# Fitting a minibinder to a Flavonifractor phosphatase

How can a small protein hold on to a surface that is both oily and charged? This site on a protein-tyrosine-phosphatase from Flavonifractor sets leucine and phenylalanine side chains among arginines and lysines. Nonpolar groups benefit from being hidden from water, whereas charged groups are costly to bury without a partner, and a binder has to accommodate both.

The target sequence is: MTDSHTHILPGMDDGARDVETSLELLRMEREQGVDRVVFTPHFYREKEDVSSFLSRRCEALSRLEAAAAQLPARERVALPRWELGAEVAWMPNLADREELKDLCLGQSNYFLLELPFTPWRDQMISQLYELLGRGQFIPVIAHLDRYWDKQRKEQIEQLLHLGVPIQLSANILLKFFSRRKALQMIQQGQIFLLASDCHSLHHRPPNLGPAVKVVARKLGWRQARRLCRWAEDVSSKREEL

The starting design, a helical minibinder of 70 residues, is: HLMSPEEAADERELIRSDVQQLKEMIAQGDPDVPQGFQFVVDELMEFYQKIGQPITREQGTEKLIALIAQ

Predicted structure:
């Protein structure tokens, strides 16, 4: 099982602050049946350029790999495998950004896109449509659930009608007020994948395992397998059409 | 359409998690506690129906009160 949205790399963002926390988060992922993780630290173009982000990500990965290499072999093999990506914050002229090639999930042409929490403009929707039309990079909308009370229903429907891949947060399947809506969207084929968006051991822990179990219990094994299959495909290779 | 023993164990764990969530809402004085309470009562009623032991809303309420007290 792959968790394609995590903030486990040490010191990159508001996620794991140090390598010890990173290793414990990886152990928690493995305990939940996650054997592959994509590290997706926040990328804010207004705060740094891609070159600086990639250098910081490389150094953070090197620190994690060095620490993992010092573990006994039994403990090292008890960690998930990992790949690099980014959670890309929305930016103007997204369809023209060649730097997206370095921000995709693993070796794929998919990238996580965090939309604005301010009211969405029609220009954003048209730029997403243009990006999809080029077919070079495929945005996966991060945590659509976080926009349910921040955006108009009409705009969320416009986004869904684009056919853009949608990620839901695993935690909303674990919360009784949001669970029914999440399950309905999954059953209707509107959801591309689930991911933890984990940041910490206690406040925002890895929770993909329990969430997928809820899907299997409520909607059946085929629905749960479909979500796991897409998450694996996104992180491991480019889309084949 | 009765749950297997394994399915029932999983559903009990989900309900326990929802009870814990409701307990946290109560401790915080969340204005949605009455709606949350009725939601979990509905879950208990559905659960007991699916294991072949249907209960009334009153019985579900009594069970939830007992679970909150734990």
């Amino acid at each position: 099982m792959t968790d394609s949205h995590t903030h486990i790399l040490p010191g990159m963002d508001d996620g794991a602050r140090d390598v010890e926390t990173s290793l414990e988060l990886l152990r928690m992922e493995r305990e939940q049946g996650v054997d592959r993780v994509v590290f997706t630290p926040h990328f804010y173009r207004e705060k740094e350029d891609v070159s600086s982000f990639l250098s910081r990500r490389c150094e953070a990965l090197s620190r994690l790999e060095a620490a993992a290499a010092q573990l006994p072999a039994r403990e090292r093999v008890a960690l998930p495998r990992w790949e690099l990506g980014a959670e890309v914050a929305w930016m103007p002229n997204l369809a023209d950004r060649e730097e997206l090639k370095d921000l995709c999930l693993g070796q794929s042409n998919y990238f996580l896109l965090e939309l604005p929490f301010t009211p969405w403009r029609d220009q954003m929707i048209s730029q997403l449509y243009e990006l999809l039309g080029r077919g070079q990079f495929i945005p996966v909308i991060a945590h659509l659930d976080r926009y349910w009370d921040k955006q108009r229903k009409e705009q969320i429907e416009q986004l869904l009608h684009l056919g853009v891949p949608i990620q839901l947060s695993a935690n909303i399947l674990l919360k009784f007020f949001s669970r029914r809506k999440a399950l309905q969207m999954i059953q209707q084929g509107q959801i591309f994948l689930l991911a933890s968006d984990c940041h910490s051991l206690h406040h925002r822990p890895p929770n993909l395992g329990p969430a997928v179990k809820v899907v299997a219990r409520k909607l059946g094994w085929r629905q749960a397998r479909r979500l796991c299959r897409w998450a694996e495909d996104v992180s491991s290779k480019r889309e084949e059409l | 359409h009765l749950m297997s023993p394994e399915e029932a164990a999983d559903e009990r764990e989900l309900i326990r998690s929802d009870v814990q969530q409701l307990k946290e809402m109560i401790a915080q004085g969340d204005p949605d506690v009455p709606q949350g309470f009725q939601f979990v009562v509905d879950e208990l009623m559905e659960f007991y129906q699916k294991i072949g032991q249907p209960i009334t809303r009153e019985q579900g309420t009594e069970k939830l009160i007992a679970l909150i007290a734990q």

All structures and changes in binding described here come from computer predictions, with no laboratory measurement behind them. Each mutant is made by editing the best binder so far, called the baseline, and is compared with it. The first baseline is the starting design, which cannot be placed reliably on the target, so its contacts are unknown.

## 1. Met25 to Tyr

What happens when Met25, in the binder's first helix, trades its flexible side chain for the aromatic ring of Tyr? The methionine has no known partner on the target.

The edit is predicted to be harmless, leaving the mutant about level with the baseline, and it is not kept. The binder's placement remains uncertain, so there is no telling whether the ring meets the target.

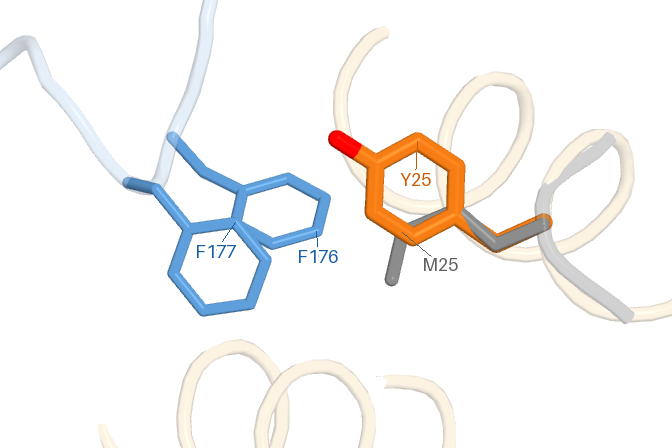
Met25 to Tyr is shown with the old side chain in gray, the new one in orange, and the target's Phe176 and Phe177 in blue. The close-ups each come from a single predicted structure, whose polar contacts are dashed; the text goes by what most predictions agree on, which may be fewer bonds.

## 2. Ser17 to Trp and Gln35 to Val

How does the binder respond when two polar residues become nonpolar, with Ser17 to Trp in the first helix and Gln35 to Val in the second?

Together the edits are predicted to be harmful, and the baseline stands. No dependable contacts emerge to explain why. Tryptophan adds considerable bulk and valine is a relatively poor helix former, so either could be responsible.

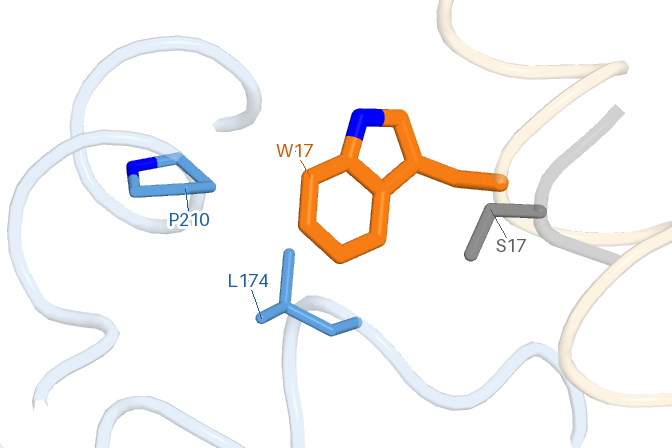
Ser17 to Trp appears with the target's Leu174 and Pro210.

## 3. Glu7 to Asp and Leu14 to Asp

What follows from placing two aspartates in the first helix? Glu7 to Asp shortens an acidic side chain, while Leu14 to Asp puts a charge where a hydrocarbon was.

The prediction is that this pair is harmful, so it is dropped. The mutant has no settled position on the target. Lost nonpolar surface or a less stable helix could account for the result, but this mutant alone cannot separate the edits.

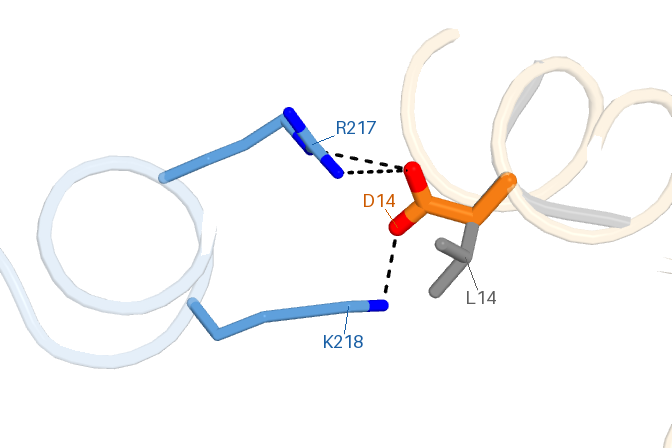
Leu14 to Asp is drawn with the target's Arg217 and Lys218, the old binder overlaid on the new pose.

## 4. Glu7 to Asp

What does Glu7 to Asp do by itself, with the binder's Leu14 left in place?

Alone, it is predicted to be harmless, and the baseline does not change. Contacts are still unresolved, but the comparison is useful: the harm in the previous mutant probably comes from Leu14 to Asp, either alone or in combination with the shorter acid.

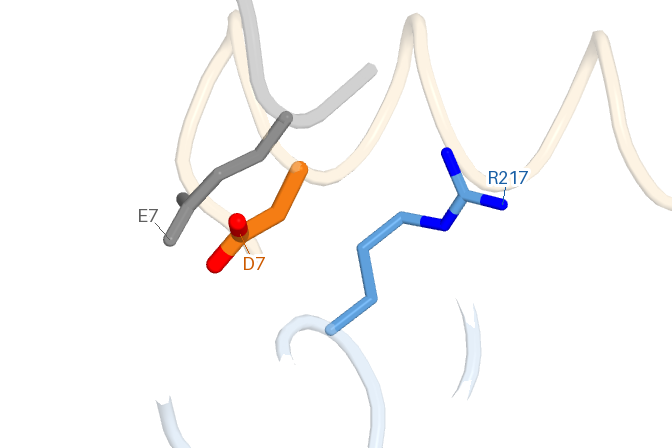
Glu7 to Asp is shown with the target's Arg217.

## 5. Asp18 to Glu

Does the length of an acid matter in the middle of the first helix? Asp18 to Glu keeps the negative charge and moves it one carbon farther from the backbone.

This edit is predicted to be harmful, and aspartate stays. Neither version has a trustworthy placement on the target. Since the charge is unchanged, reach or geometry presumably makes the difference.

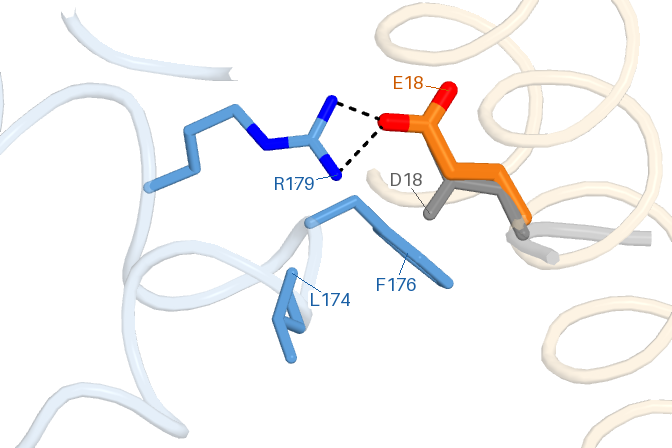
Asp18 to Glu appears with the target's Leu174, Phe176 and Arg179.

## 6. Gln21 to Glu

What if the shape stays and the charge changes? Gln21 to Glu turns a neutral amide in the first helix into an acid of nearly the same size.

A harmful effect is predicted, so the edit is left behind. There are no reliable contacts to interpret. Glutamate cannot donate a side-chain hydrogen bond as glutamine can, which is one possible cause.

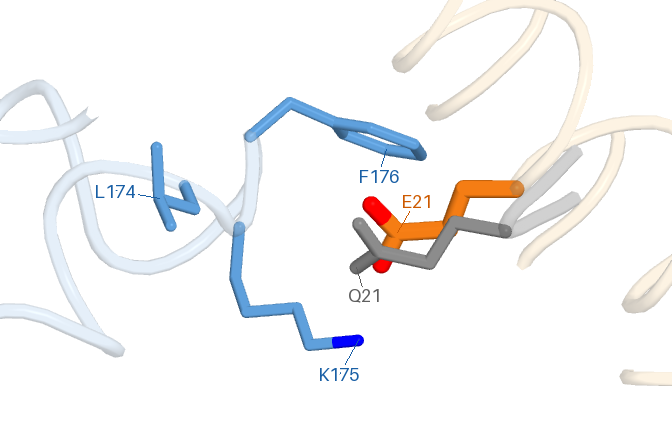
Gln21 to Glu is drawn with the target's Leu174, Lys175 and Phe176.

## 7. Gln21 to Ile

How does the same position take a branched hydrocarbon, with Gln21 to Ile?

Isoleucine is also predicted to be harmful, and the baseline keeps glutamine. The mutant's placement is again uncertain. An acid and a hydrocarbon both lack the amide's hydrogen-bond donor, so its loss is an inference that fits both results.

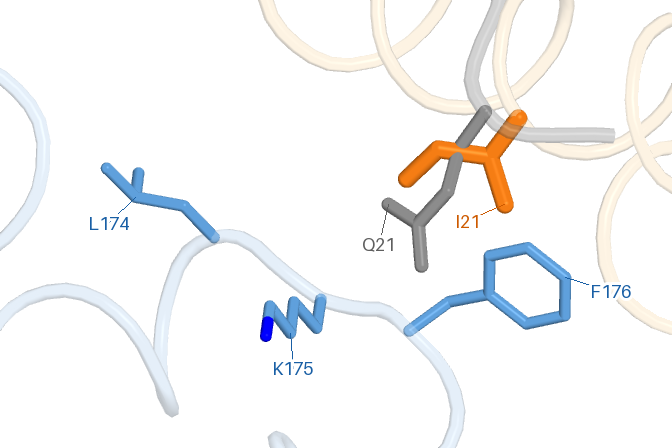
Gln21 to Ile is shown with the target's Leu174, Lys175 and Phe176.

## 8. Val40 to Ile and Glu43 to Asp

What comes of two conservative edits in the second helix? Val40 to Ile adds a carbon and Glu43 to Asp removes one, at positions whose baseline contacts are unknown.

The pair is predicted to be harmless but brings no clear gain, and it is not carried forward. This mutant can be placed on the target: binder Ile40 grazes target Phe176, and binder Asp43 forms a salt bridge with target Arg180. A glancing contact and a charge pair that competes with water may simply add little.

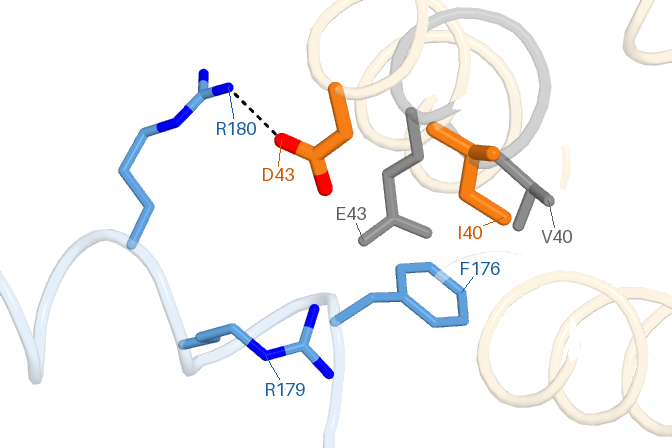
Val40 to Ile and Glu43 to Asp appear with the target's Phe176, Arg179 and Arg180.

## 9. Gln35 to Lys and Gln59 to Glu

What is the effect of adding opposite charges, through Gln35 to Lys in the second helix and Gln59 to Glu in the third?

In the prediction the combination is harmless, with little change either way, and the baseline remains. The binder's net charge is the same as before, and no dependable interface is available to show what either residue does.

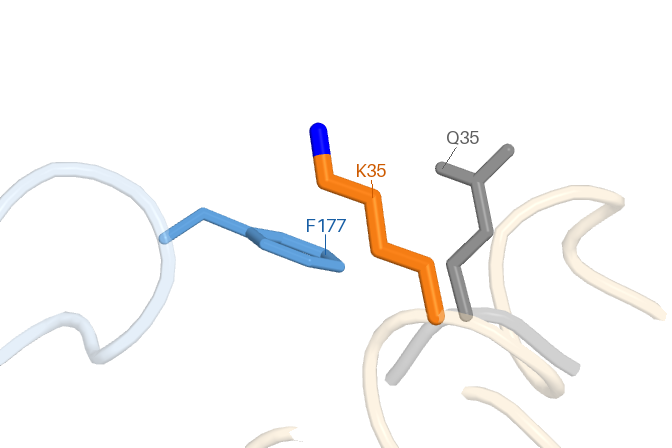
Gln35 to Lys is drawn with the target's Phe177.

## 10. Asp18 to Arg

What does reversing a charge in the first helix do? Asp18 to Arg replaces a short acid with a long, positive side chain.

The reversal is predicted to be harmful and is discarded. Contacts cannot be assigned. Repulsion from this positively charged site may contribute, but glutamate also fares worse here, which suggests that aspartate's short length matters too.

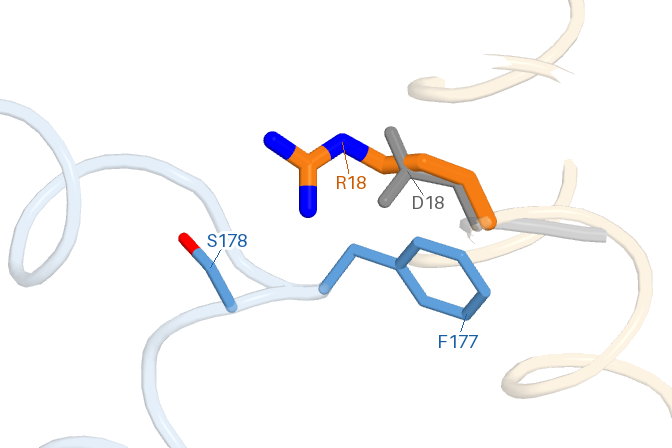
Asp18 to Arg is shown with the target's Phe177 and Ser178, the old binder superimposed on the new pose.

## 11. Glu7 to Gln and Gly36 to Tyr

How does a mutant fare with one charge fewer and one ring more? Glu7 to Gln neutralizes an acid in the first helix, and Gly36 to Tyr adds a large side chain to the second.

These edits are predicted to be harmful as a pair, and neither is kept. With the binding arrangement unresolved, the lost charge and crowding by tyrosine both remain possible causes.

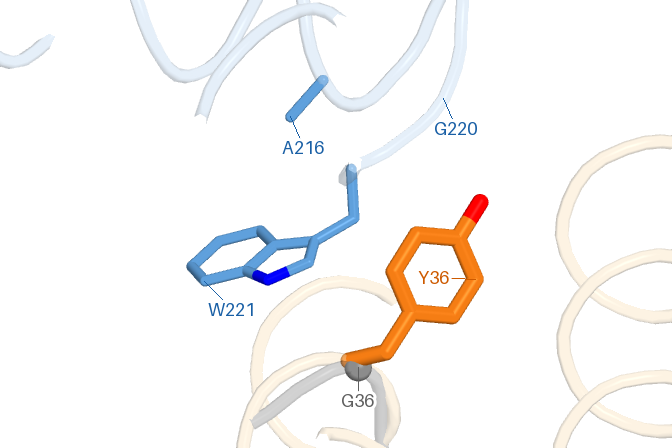
Gly36 to Tyr appears with the target's Ala216, Gly220 and Trp221, the old binder overlaid on the new pose.

## 12. Asp30 to Ser

Does the loop between the first two helices respond to Asp30 to Ser, which swaps an acid for a small, neutral side chain?

The swap is predicted to be harmless, with no real advantage, so the baseline is retained. The mutant still lacks a clear placement. Both residues are common in turns, which may explain the tolerance.

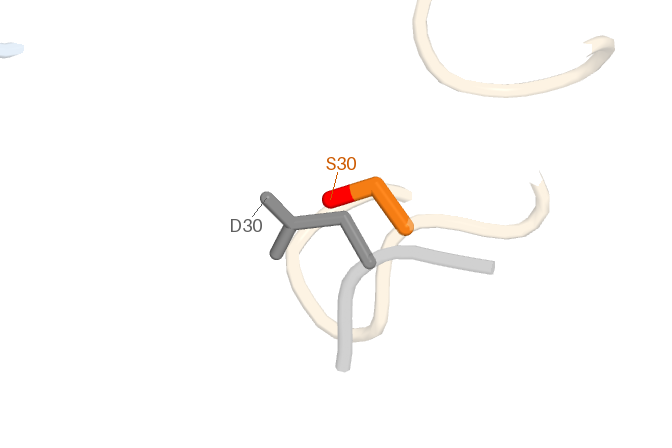
Asp30 to Ser is shown with no target residue near enough to draw.

## 13. Asp10 to Tyr and Met25 to Trp

What happens when the first helix receives two large aromatic side chains, through Asp10 to Tyr and Met25 to Trp?

The predicted effect is harmful, and the mutant is set aside. No reliable contacts account for it. Binder position 25 tolerates tyrosine, but tryptophan is larger, so the earlier result does not shift the blame onto Asp10 to Tyr.

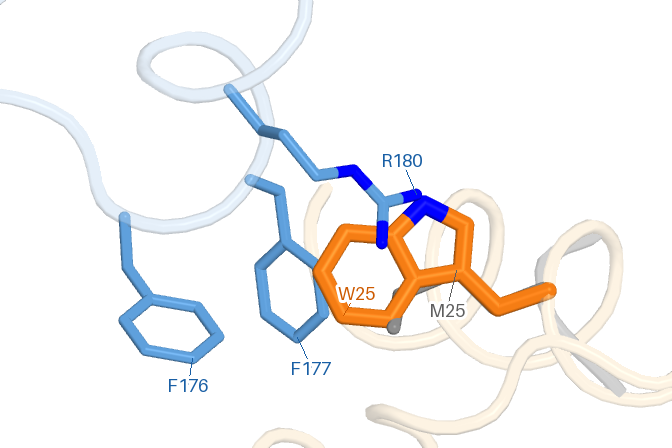
Met25 to Trp is drawn with the target's Phe176, Phe177 and Arg180, the old binder superimposed on the new pose.

## 14. Asp18 to Met and Leu22 to Phe

How does the first helix fare with more nonpolar surface? Asp18 to Met removes a charge, and Leu22 to Phe enlarges a hydrophobic side chain one turn away.

This combination is predicted to be harmful, leaving the baseline as it is. The interface is too uncertain to read. The result agrees with the other replacements of binder Asp18, although the phenylalanine could contribute as well.

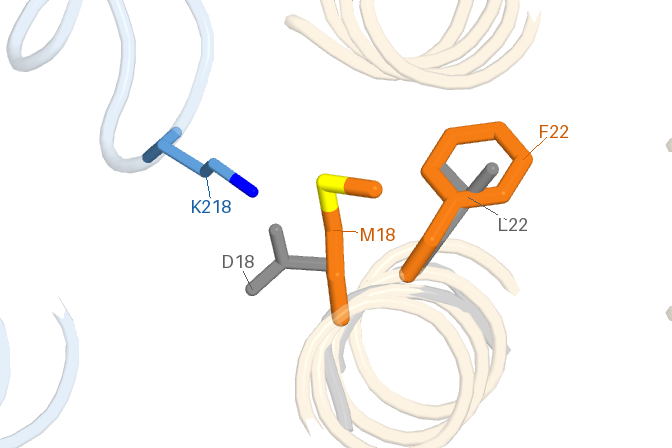
Asp18 to Met and Leu22 to Phe appear with the target's Lys218, the old binder overlaid on the new pose.

## 15. Asp32 to Lys

What does reversing a charge in the second helix do? Asp32 to Lys replaces a short acid, whose contacts are unknown, with a long, positive side chain.

The edit is predicted to be very helpful, and this mutant becomes the baseline. The binder now has a well-defined position, with its Lys32 resting against target Phe177. Lysine's hydrocarbon stem probably suits an aromatic ring much better than a carboxylate does. The immediate neighbor seems to count for more here than the site's overall positive charge.

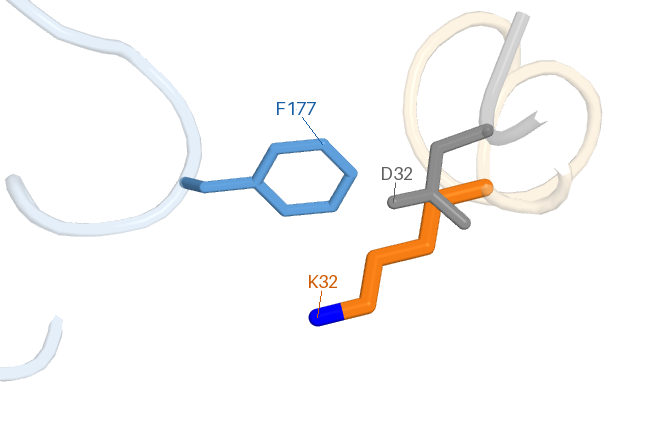
Asp32 to Lys is shown with the target's Phe177.

## 16. Phe39 to Ile and Glu43 to Ile

What follows from Phe39 to Ile and Glu43 to Ile, one turn apart in the second helix? In the baseline, binder Phe39 lies against the target's Phe176, Phe177 and Arg180, while binder Glu43 forms a salt bridge with target Arg179.

The pair is predicted to be helpful by a large margin, and both edits join Lys32 in the baseline. Binder Ile39 keeps contact with both target phenylalanines but leaves Arg180, and binder Ile43 only brushes the target's Phe176 and Arg179. Elsewhere, binder Leu22 now meets target Phe176, while binder Glu46 loses its salt bridge to target Lys218.

The compact isoleucines may let the helices fit more closely around target Phe176, outweighing the lost salt bridges. Neither edit is tested alone, so neither can take the credit.

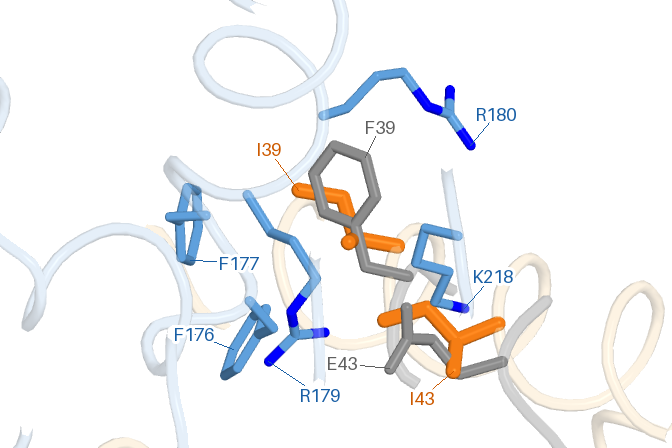
Phe39 to Ile and Glu43 to Ile are drawn with the target's Phe176, Phe177, Arg179, Arg180 and Lys218.

## 17. Met3 to Tyr

What does Met3 to Tyr do in the loop at the binder's N-terminus, where methionine makes no lasting contact with the target?

Tyrosine is predicted to be helpful and is carried forward. It lies against target Arg217 and forms a hydrogen bond with target Lys218, and the salt bridge from binder Glu46 to that lysine returns. An aromatic ring with a polar hydroxyl suits long, positive side chains, so it plausibly anchors this end of the binder.

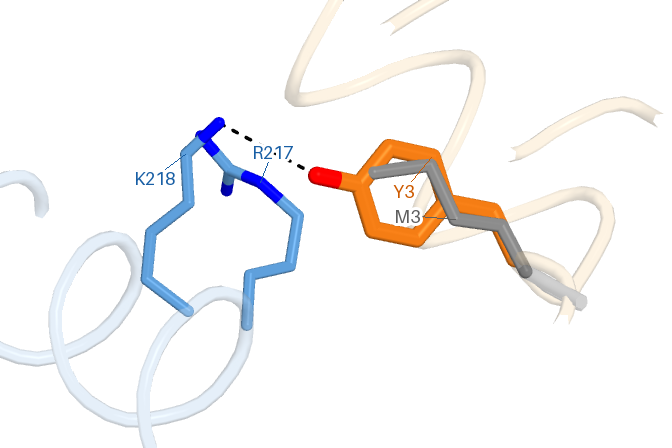
Met3 to Tyr appears with the target's Arg217 and Lys218.

## What this target wants from a binder

The best design overall combines Met3 to Tyr, Asp32 to Lys, Phe39 to Ile and Glu43 to Ile. It has a confidently modelled interface and is predicted to bind far better than the starting design.

Its sequence is: HLYSPEEAADERELIRSDVQQLKEMIAQGDPKVPQGFQIVVDILMEFYQKIGQPITREQGTEKLIALIAQ

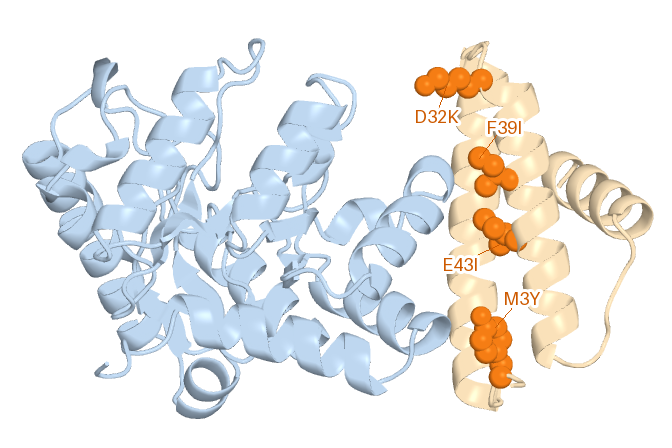
The whole final complex shows the target in pale blue and the binder in pale orange, with side chains that differ from the start as orange spheres.

The predictions favor a largely nonpolar cover over the target's Phe176 and Phe177. The binder's Leu22 and Val40 meet the first ring, Lys32 and Gln35 meet the second, and Met25 and Ile39 span both. The largest gains come in this region, from lysine's long side chain at position 32 and from the isoleucines at 39 and 43 taken together.

Beside that patch, they favor closely fitted side chains. Binder Asp18, a short acid, touches target Phe176 and pairs with target Arg179. Binder Gln21 offers an amide that hydrogen-bonds to the backbone of target Leu174, and binder Leu14 supplies hydrocarbon against the target's Leu174 and Arg179.

Around the target's Arg217 and Lys218, they favor an aromatic ring supported by acids. The binder's Tyr3 and Glu11 engage both residues, its Glu7 and Asp10 lie against the arginine, and its Glu46 pairs with the lysine.

The predictions argue against longer side chains at binder position 18, against losing the amide at 21, and probably against an acid at 14. They give no general reward for added bulk, or for preserving every salt bridge. They favor side chains whose size and chemistry match the target residues immediately beside them.